Minibinder substitutions against a Pediococcus acidilactici ATP-binding cassette domain-containing protein

Target sequence: MSKGKKYAIIGKSGCGKSTLLRLIQNCYPNYDGEMWVDDHNYREMSDASFLNLFSMIHQNVFIFSGTVRENITLFKDFPEQEIVAAAKSAGLQFLLEKLPQGLDTPIKEAGNSLSGGERQRISIARALIRQAPVLLLDEFTSALDQFTAQTIEKEIMILKEQTCIHVTHKLSEADEHLYDAILEIDAGQLVKVTQPNV

Starting minibinder, 83 residues: MERLDDEELELIDLYKEGDKVIIEFKADNPREVAENPEVKRRLAKYKGTTLEIDEDEKTLTFKVKLSQFYGFLSELQILLDII

Folding the sequences together gives this model.
């Protein structure tokens, strides 16, 4: 059984596909995929191949005026059990219990009535329902209050099946224990690796 | 409202139309967005996606295939950080 590892990547440049792929290559030096052989193959990876490997959770949460279900599925058909499982793993059960129509409750005014944490949890469910092997988290807590950010980060980092990569410019010492490895990047170079629980 | 500064993009509407998703934004300068080389480069990956602007109404309208919508939305969120 494969257990997902949890990584934090700290650096000034925002995470792009190129930076992320280079960092994965450095963390798994014996990875055999063609995209890791040299920078040329790495740069030629198609966006469709990238989306098969990664689900992204963005700093800016994009919520539209549709149902909670539609904001999670993005209009694609999924078995109900998968929608419910994604919502549960994202920690949406309390929001859904408050909503008169649960998943089928319309979100009005692009989710302005939802808290930042609730909006981010919908975005997380959106990423989880795709069941990609790697969950890429791009500055995903930076706009949240400290308590909400720590709560959501903990809930994601305890997910057993997902490899998670959190790209951020800052990570507090209190949060380091959530990660199997913390990688510091400066000017495109790996300058430090910390393994907080080793 | 997006994380961009307040004169850039505001989502007006997003809906499914057949096998397409229509995404409308209000923008102070829609032509600048449409002509941005990074926007053009990223959108070129999505064959059949169209971008229409209306300078009088200050709108941008993307029309993207439903099958490509998740990938398109991920790219759009990255683009919104750039713009």
């Amino acid at each position: 059984m494969s257990k997902g590892k949890k990584y934090a990547i700290i650096g000034k440049s925002g995470c792009g596909k190129s930076t992320l792929l280079r960092l994965i290559q450095n963390c798994y030096p014996n990875y055999d995929g063609e995209m890791w052989v040299d920078d040329h193959n790495y740069r030629e990876m198609s966006d469709a191949s990238f989306l098969n490997l990664f689900s992204m959770i963005h700093q800016n949460v994009f919520i539209f005026s549709g149902t909670v279900r539609e904001n999670i599925t993005l209009f694609k058909d999924f078995p109900e059990q998968e929608i419910v499982a994604a919502a549960k793993s994202a920690g949406l059960q309390f929001l859904l219990e408050k909503l008169p129509q649960g998943l089928d409750t319309p979100i009005k005014e692009a989710g302005n009535s939802l808290s930042g944490g609730e909006r981010q949890r919908i975005s997380i469910a959106r990423a989880l329902i795709r069941q990609a092997p790697v969950l890429l988290l791009d500055e995903f807590t930076s706009a949240l209050d400290q308590f909400t950010a720590q709560t959501i980060e903990k809930e994601i980092m305890i997910l057993k099946e997902q490899t998670c990569i959190h790209v951020t410019h800052k990570l507090s010492e209190a949060d380091e224990h959530l990660y199997d490895a913390i990688l510091e990047i400066d000017a495109g170079q790996l300058v430090k690796v910390t393994q907080p629980n080793v | 409202m997006e994380r961009l500064d307040d004169e850039e993009l505001e989502l007006i509407d997003l809906y499914k139309e057949g096998d397409k998703v229509i995404i409308e934004f209000k923008a102070d300068n829609p032509r600048e967005v449409a002509e941005n080389p990074e926007v053009k480069r990223r959108l070129a990956k999505y064959k059949g996606t169209t971008l229409e602007i209306d300078e009088d109404e200050k709108t941008l309208t993307f029309k993207v295939k439903l099958s490509q919508f998740y990938g398109f939305l991920s790219e759009l969120q990255i683009l919104l950080d750039i713009i």

The target site combined a hydrophobic loop surface (Phe62, Phe64, Leu74, Phe75) with a more polar stretch around Met56, His58, Asn60 and Arg130. The starting binder covered the phenylalanines with strand residues Leu11, Leu14, Lys16 and Val21, while its fourth helix presented Leu66, Phe69, Tyr70, Leu73 and Gln77. All structures and binding effects here, however plausible, were computed and not measured.

Each candidate was built on and compared with the parent, the best design up to that point. Substitutions are always in the binder.

Candidate 1. Leucine 14 to alanine with tyrosine 70 to phenylalanine was predicted to impair binding. The short Ala14 kept target Phe64 but no longer reached Phe62 or Phe75. Phe70, lacking a hydroxyl, gave up the hydrogen bond to the target's Met56 backbone, and the binder shifted. Either loss could have mattered.

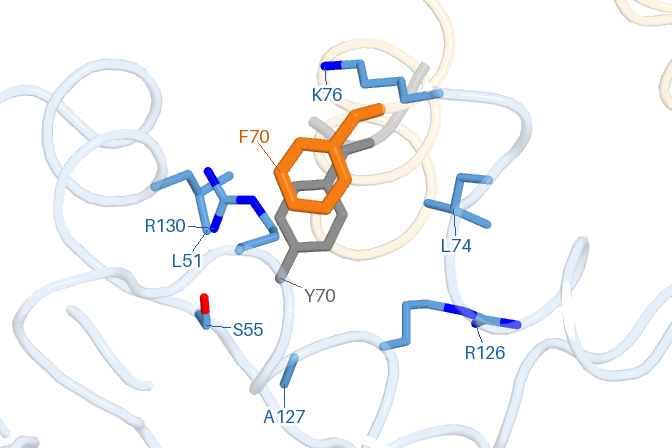
Tyrosine 70 to phenylalanine near target Leu51, Leu74 and Arg130, with the old side chain gray, the new one orange and target residues blue. Only one of the repeated predictions is pictured each time, with dashes for its possible hydrogen bonds; only those that persist from model to model count as bonds in the text.

Candidate 2. Changing leucine 14 to serine and leucine 73 to isoleucine was predicted to be damaging. Ile73 retained its partners, but Ser14 traded packing on target Phe62 and Phe75 for hydrogen bonds to Ser65 as the binder moved. These apparently did not make up for the lost hydrophobic cover and Tyr70's broken hydrogen bond.

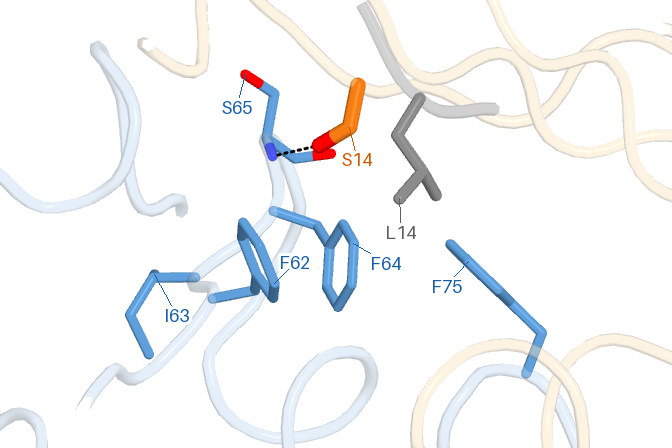
Leucine 14 to serine beside target Phe62, Phe64, Ser65 and Phe75.

Candidate 3. Lysine 16 to glutamate alone was predicted to impair binding. The binder docked differently, with this strand position against target Phe62 instead of Phe75. The contacts did not reveal why the charge reversal moved it.

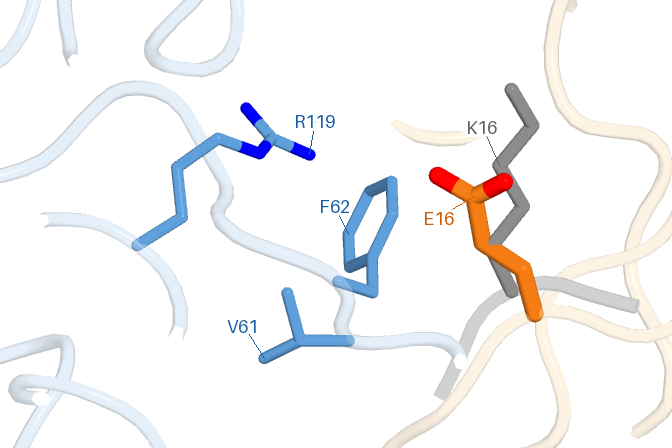
Lysine 16 to glutamate near target Val61, Phe62 and Arg119, with the old binder laid onto the new pose.

Candidate 4. Leucine 66 to isoleucine was predicted to improve binding, and this became the parent. The helix residue held on to target Phe75 and added Lys76. Its branched shape may have fitted that loop better, although binder Leu11 loosened from target Phe64 and binder Asp81 lost its bond to Asn60.

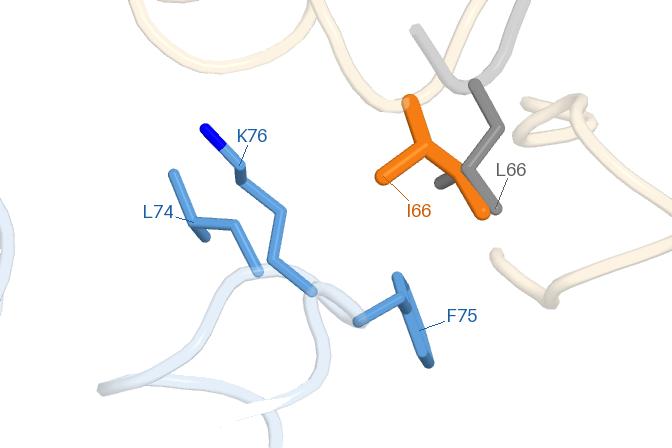
Leucine 66 to isoleucine beside target Leu74, Phe75 and Lys76.

Candidate 5. Together, leucine 11 to proline, glycine 48 to alanine, phenylalanine 69 to glutamine and phenylalanine 72 to leucine were predicted to be damaging. Gln69 hydrogen-bonded to the target's Leu74 backbone but left Phe75, and the binder's Tyr70 and Leu73 lost some packing in a shifted pose. Proline may also have strained the strand. Positions 48 and 72 made no lasting target contact.

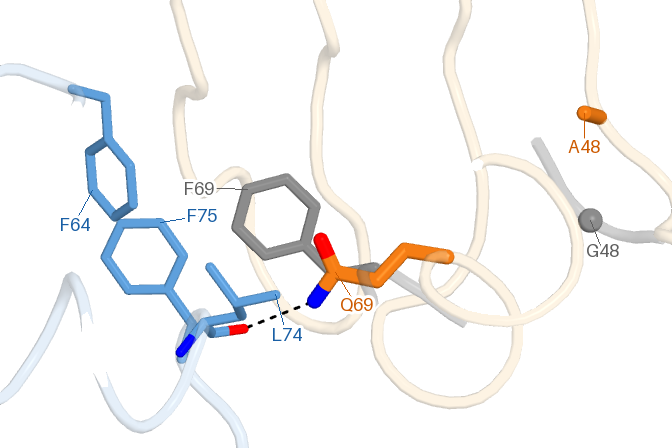
Phenylalanine 69 to glutamine and glycine 48 to alanine, with target Phe64, Leu74 and Phe75.

Candidate 6. Leucine 14 to alanine, phenylalanine 69 to glutamine, tyrosine 70 to phenylalanine and glutamine 77 to glutamate were predicted to impair binding severely. The complex could not be modelled with confidence. Removing both large side chains at 14 and 69 from target Phe75 was one plausible cause.

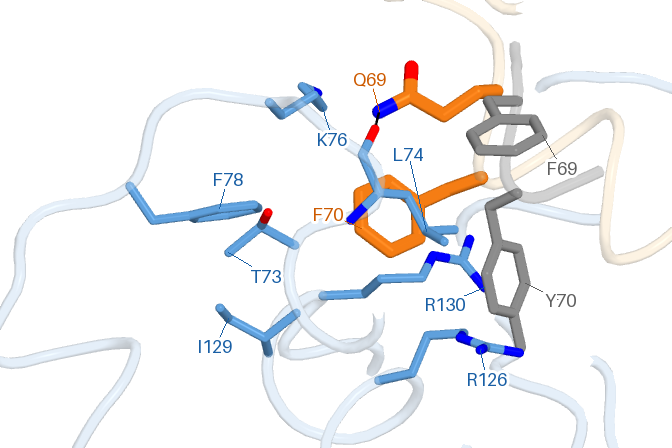
Tyrosine 70 to phenylalanine and phenylalanine 69 to glutamine, with target Leu74, Phe78 and Arg130.

Candidate 7. Combining leucine 14 to asparagine, lysine 45 to asparagine, phenylalanine 69 to tyrosine and leucine 73 to isoleucine was predicted to be highly damaging. No reliable placement emerged, so the new contacts were unknown. The substitutions put polar groups where the parent had hydrophobic packing and removed the charge that paired with target Asp47.

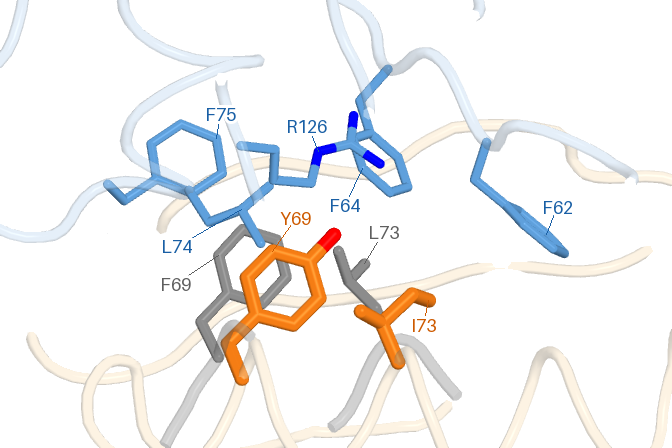
Phenylalanine 69 to tyrosine and leucine 73 to isoleucine, with target Phe62, Leu74 and Phe75.

Candidate 8. Lysine 45 to asparagine, tyrosine 70 to glutamine, leucine 73 to tyrosine and glutamine 77 to tyrosine were predicted to impair binding greatly. The new tyrosines formed hydrogen bonds, Tyr73 to target Arg126 and Tyr77 to the backbone at Asn60 and Phe62. However, the binder shifted, the salt bridge to target Asp47 vanished, and Gln70 lost most of the former ring's contacts, which probably outweighed the gains.

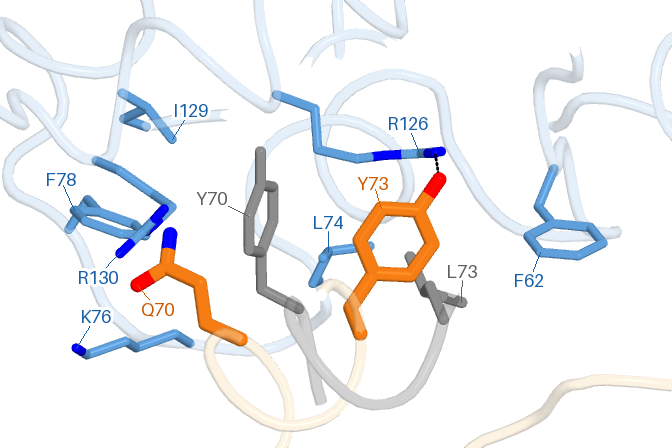
Tyrosine 70 to glutamine and leucine 73 to tyrosine, with target Phe62, Phe78, Arg126 and Arg130.

Candidate 9. Tyrosine 15 to arginine, lysine 16 to glutamate, tyrosine 70 to phenylalanine and serine 74 to aspartate were predicted to be advantageous, and all passed into the new parent. In an adjusted pose, Phe70 nestled among target Thr73, Leu74, Lys76, Phe78, Arg126, Ile129 and Arg130. Where serine had made no stable contact, Asp74 lay against target Met56, hydrogen-bonded to His58 and formed a salt bridge with Arg130. Glu16 stayed on target Phe75 this time, and Arg15 was not engaged. The helix pair looked the likeliest source of the gain, though neither was tested alone.

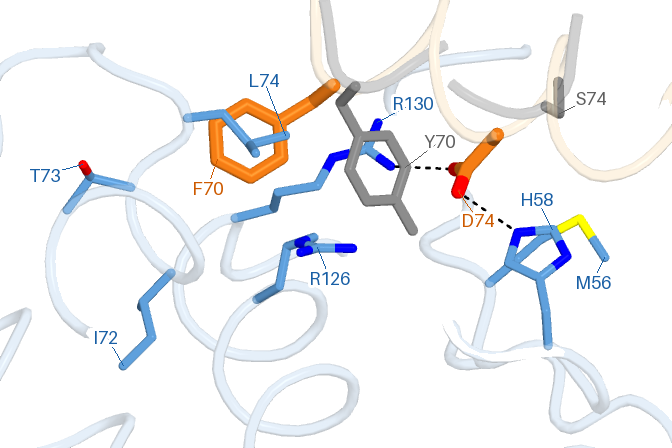
Tyrosine 70 to phenylalanine and serine 74 to aspartate, with target Met56, His58, Leu74 and Arg130.

Candidate 10. Leucine 14 to isoleucine with aspartate 74 to serine was predicted to impair binding. Ile14 touched the same phenylalanines as before. Ser74 still bonded to target His58 but lost Met56 and the Arg130 salt bridge, suggesting that the acid mattered.

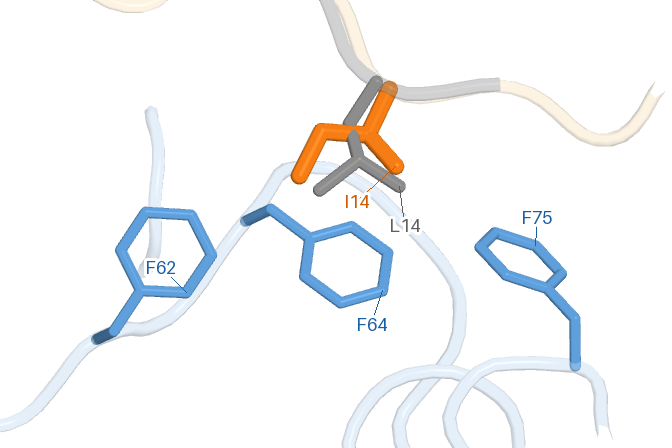
Leucine 14 to isoleucine against target Phe62, Phe64 and Phe75.

Candidate 11. Substituting phenylalanine 70 to tyrosine, leucine 73 to phenylalanine, aspartate 74 to phenylalanine and glutamate 75 to aspartate was predicted to be very damaging. Phe74 only grazed the target and could not replace the polar bonds to His58 and Arg130. Tyr70 bonded to the target's Arg126 backbone but packed less extensively. The bulkier helix face may have caused the accompanying shift, which took binder Leu14 off target Phe62.

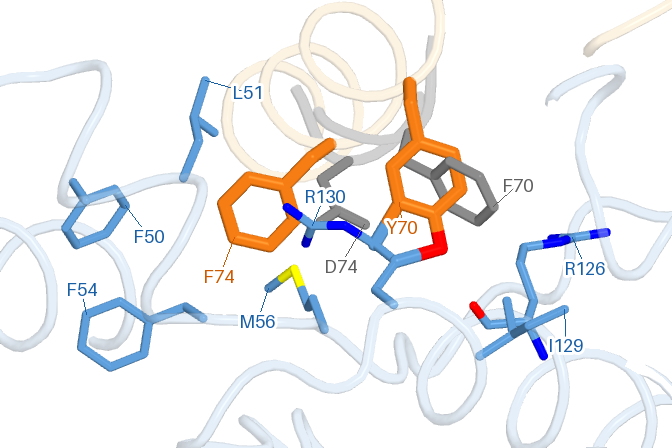
Phenylalanine 70 to tyrosine and aspartate 74 to phenylalanine, with target Met56, Arg126 and Arg130.

Candidate 12. Isoleucine 12 to leucine was predicted to be tolerated, with little change, and the parent was retained. Neither side chain at this strand position made lasting contact with the target.

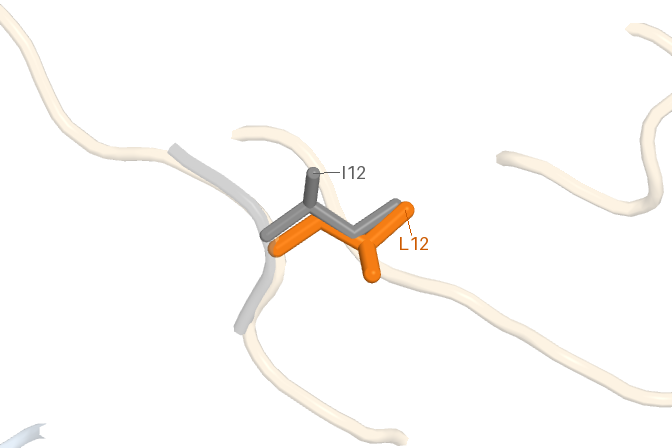
Isoleucine 12 to leucine, with no target residue close enough to draw.

Candidate 13. Isoleucine 12 to leucine plus isoleucine 78 to glutamine was predicted to improve binding, giving the next parent. Ile78 had rested on target Lys17 and Met56, whereas Gln78 kept Met56 and hydrogen-bonded to Gln25. Since Leu12 alone was neutral, the gain probably came from an amide suiting this partly polar patch.

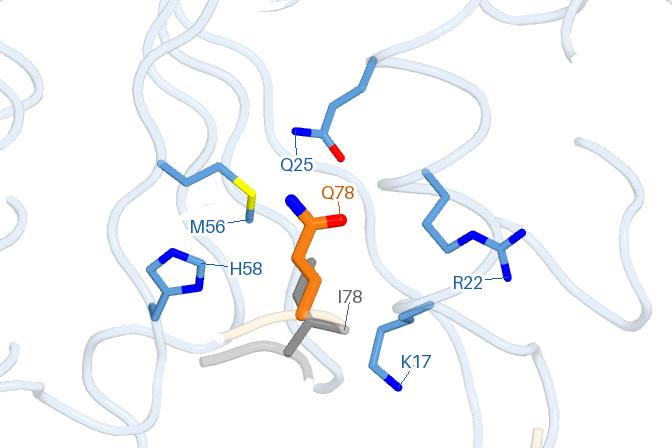
Isoleucine 78 to glutamine near target Lys17, Gln25 and Met56.

Candidate 14. Leucine 11 to proline, glutamine 77 to leucine, glutamine 78 to threonine and isoleucine 82 to asparagine were predicted to impair binding sharply. Leu77 could not reproduce the hydrogen bond to the target's Asn60 backbone, the shorter Thr78 missed Gln25, and Asn82 left Phe62. The binder shifted, and new strand contacts with target Ile63, Phe64 and Ser65 evidently did not compensate.

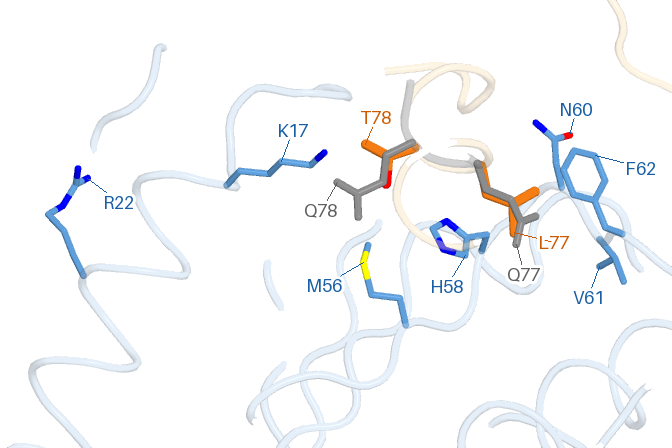
Glutamine 77 to leucine and glutamine 78 to threonine, with target Met56, His58, Asn60 and Phe62.

Candidate 15. Leucine 14 to alanine with isoleucine 23 to phenylalanine was predicted to be strongly damaging. Ala14 lost target Phe62, and the binder's Tyr46 and Leu73 also shed contacts. Phe23 did not engage the target, but its bulk might have disturbed the binder's own fold.

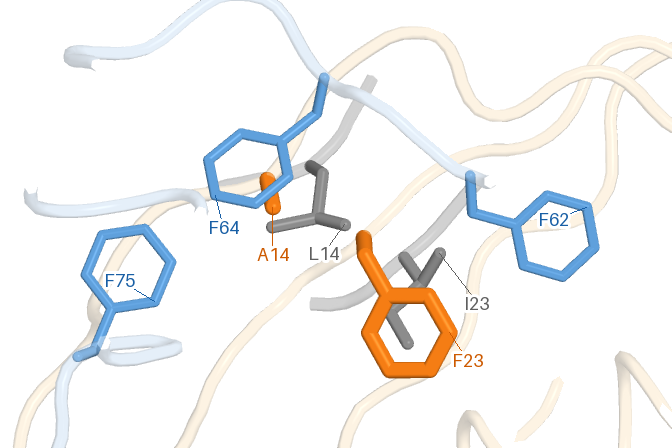
Leucine 14 to alanine and isoleucine 23 to phenylalanine, with target Phe62, Phe64 and Phe75.

Candidate 16. Glutamate 16 to lysine and aspartate 74 to valine were predicted to impair binding markedly. Lys16 still lay on target Phe75, while Val74 merely brushed Met56 and had no polar group for His58 or Arg130. This again pointed to the aspartate.

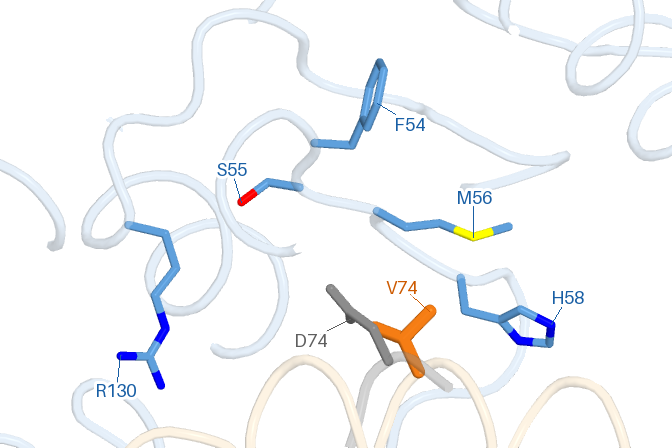
Aspartate 74 to valine near target Met56, His58 and Arg130.

Candidate 17. Glutamate 24 to lysine, leucine 51 to valine, aspartate 81 to proline and isoleucine 82 to asparagine were predicted to be advantageous and were kept. The backbone of Pro81 gained a hydrogen bond to target Asn60, and binder Ile83 took over from position 82 on target Phe62. Proline may have steadied the tail, but indirect effects from Lys24 and Val51, neither in stable target contact, could not be excluded.

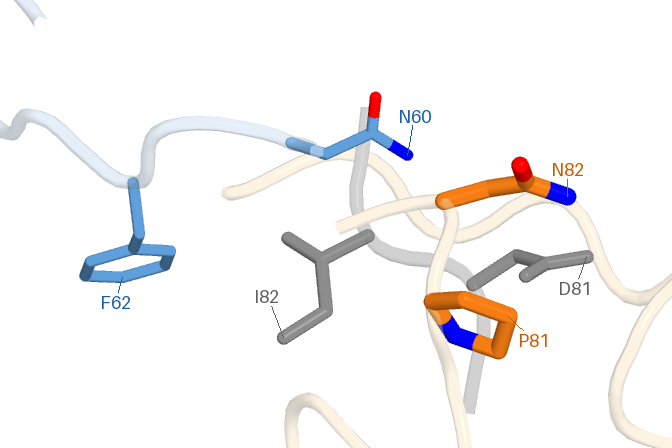
Aspartate 81 to proline and isoleucine 82 to asparagine beside target Asn60 and Phe62.

Candidate 17 was the best design overall, combining its substitutions with those of candidates 4, 9 and 13. Its interface was modelled with confidence, and it was predicted to bind far better than the starting design.

Final sequence: MERLDDEELELLDLREEGDKVIIKFKADNPREVAENPEVKRRLAKYKGTTVEIDEDEKTLTFKVKISQFFGFLDELQQLLPNI

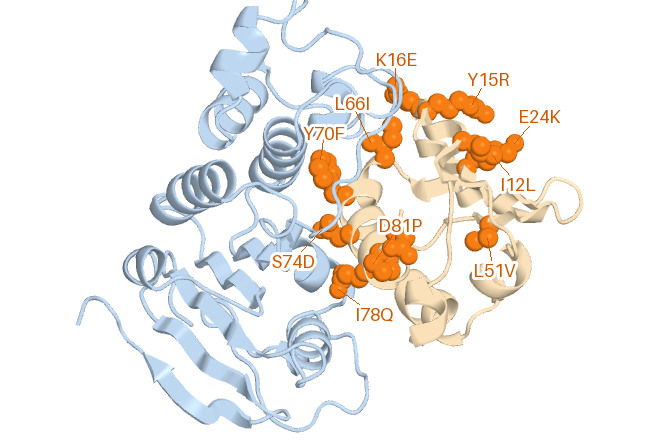
The final complex, with the target pale blue, the binder pale orange and side chains that differ from the start as orange spheres.

The predictions favored hydrophobic cover for the target's Phe62, Phe64, Leu74 and Phe75, supplied by binder Leu11, Leu14, Ile66, Phe69 and Leu73, with Ile83 at the tail. On the binder helix, they favored phenylalanine at 70 together with aspartate at 74 facing target His58 and Arg130. Glutamines at 77 and 78 supplied hydrogen bonds to target Asn60 and Gln25, and the Pro81 backbone also reached Asn60.

The predictions disfavored designs with small or polar residues at 14, more polar ones at 69, proline at 11, aromatic bulk at 73, or loss of the acid at 74. Those substitutions all came in combinations, so their individual costs remained uncertain. New hydrogen bonds generally did not pay when they came at the expense of hydrophobic packing.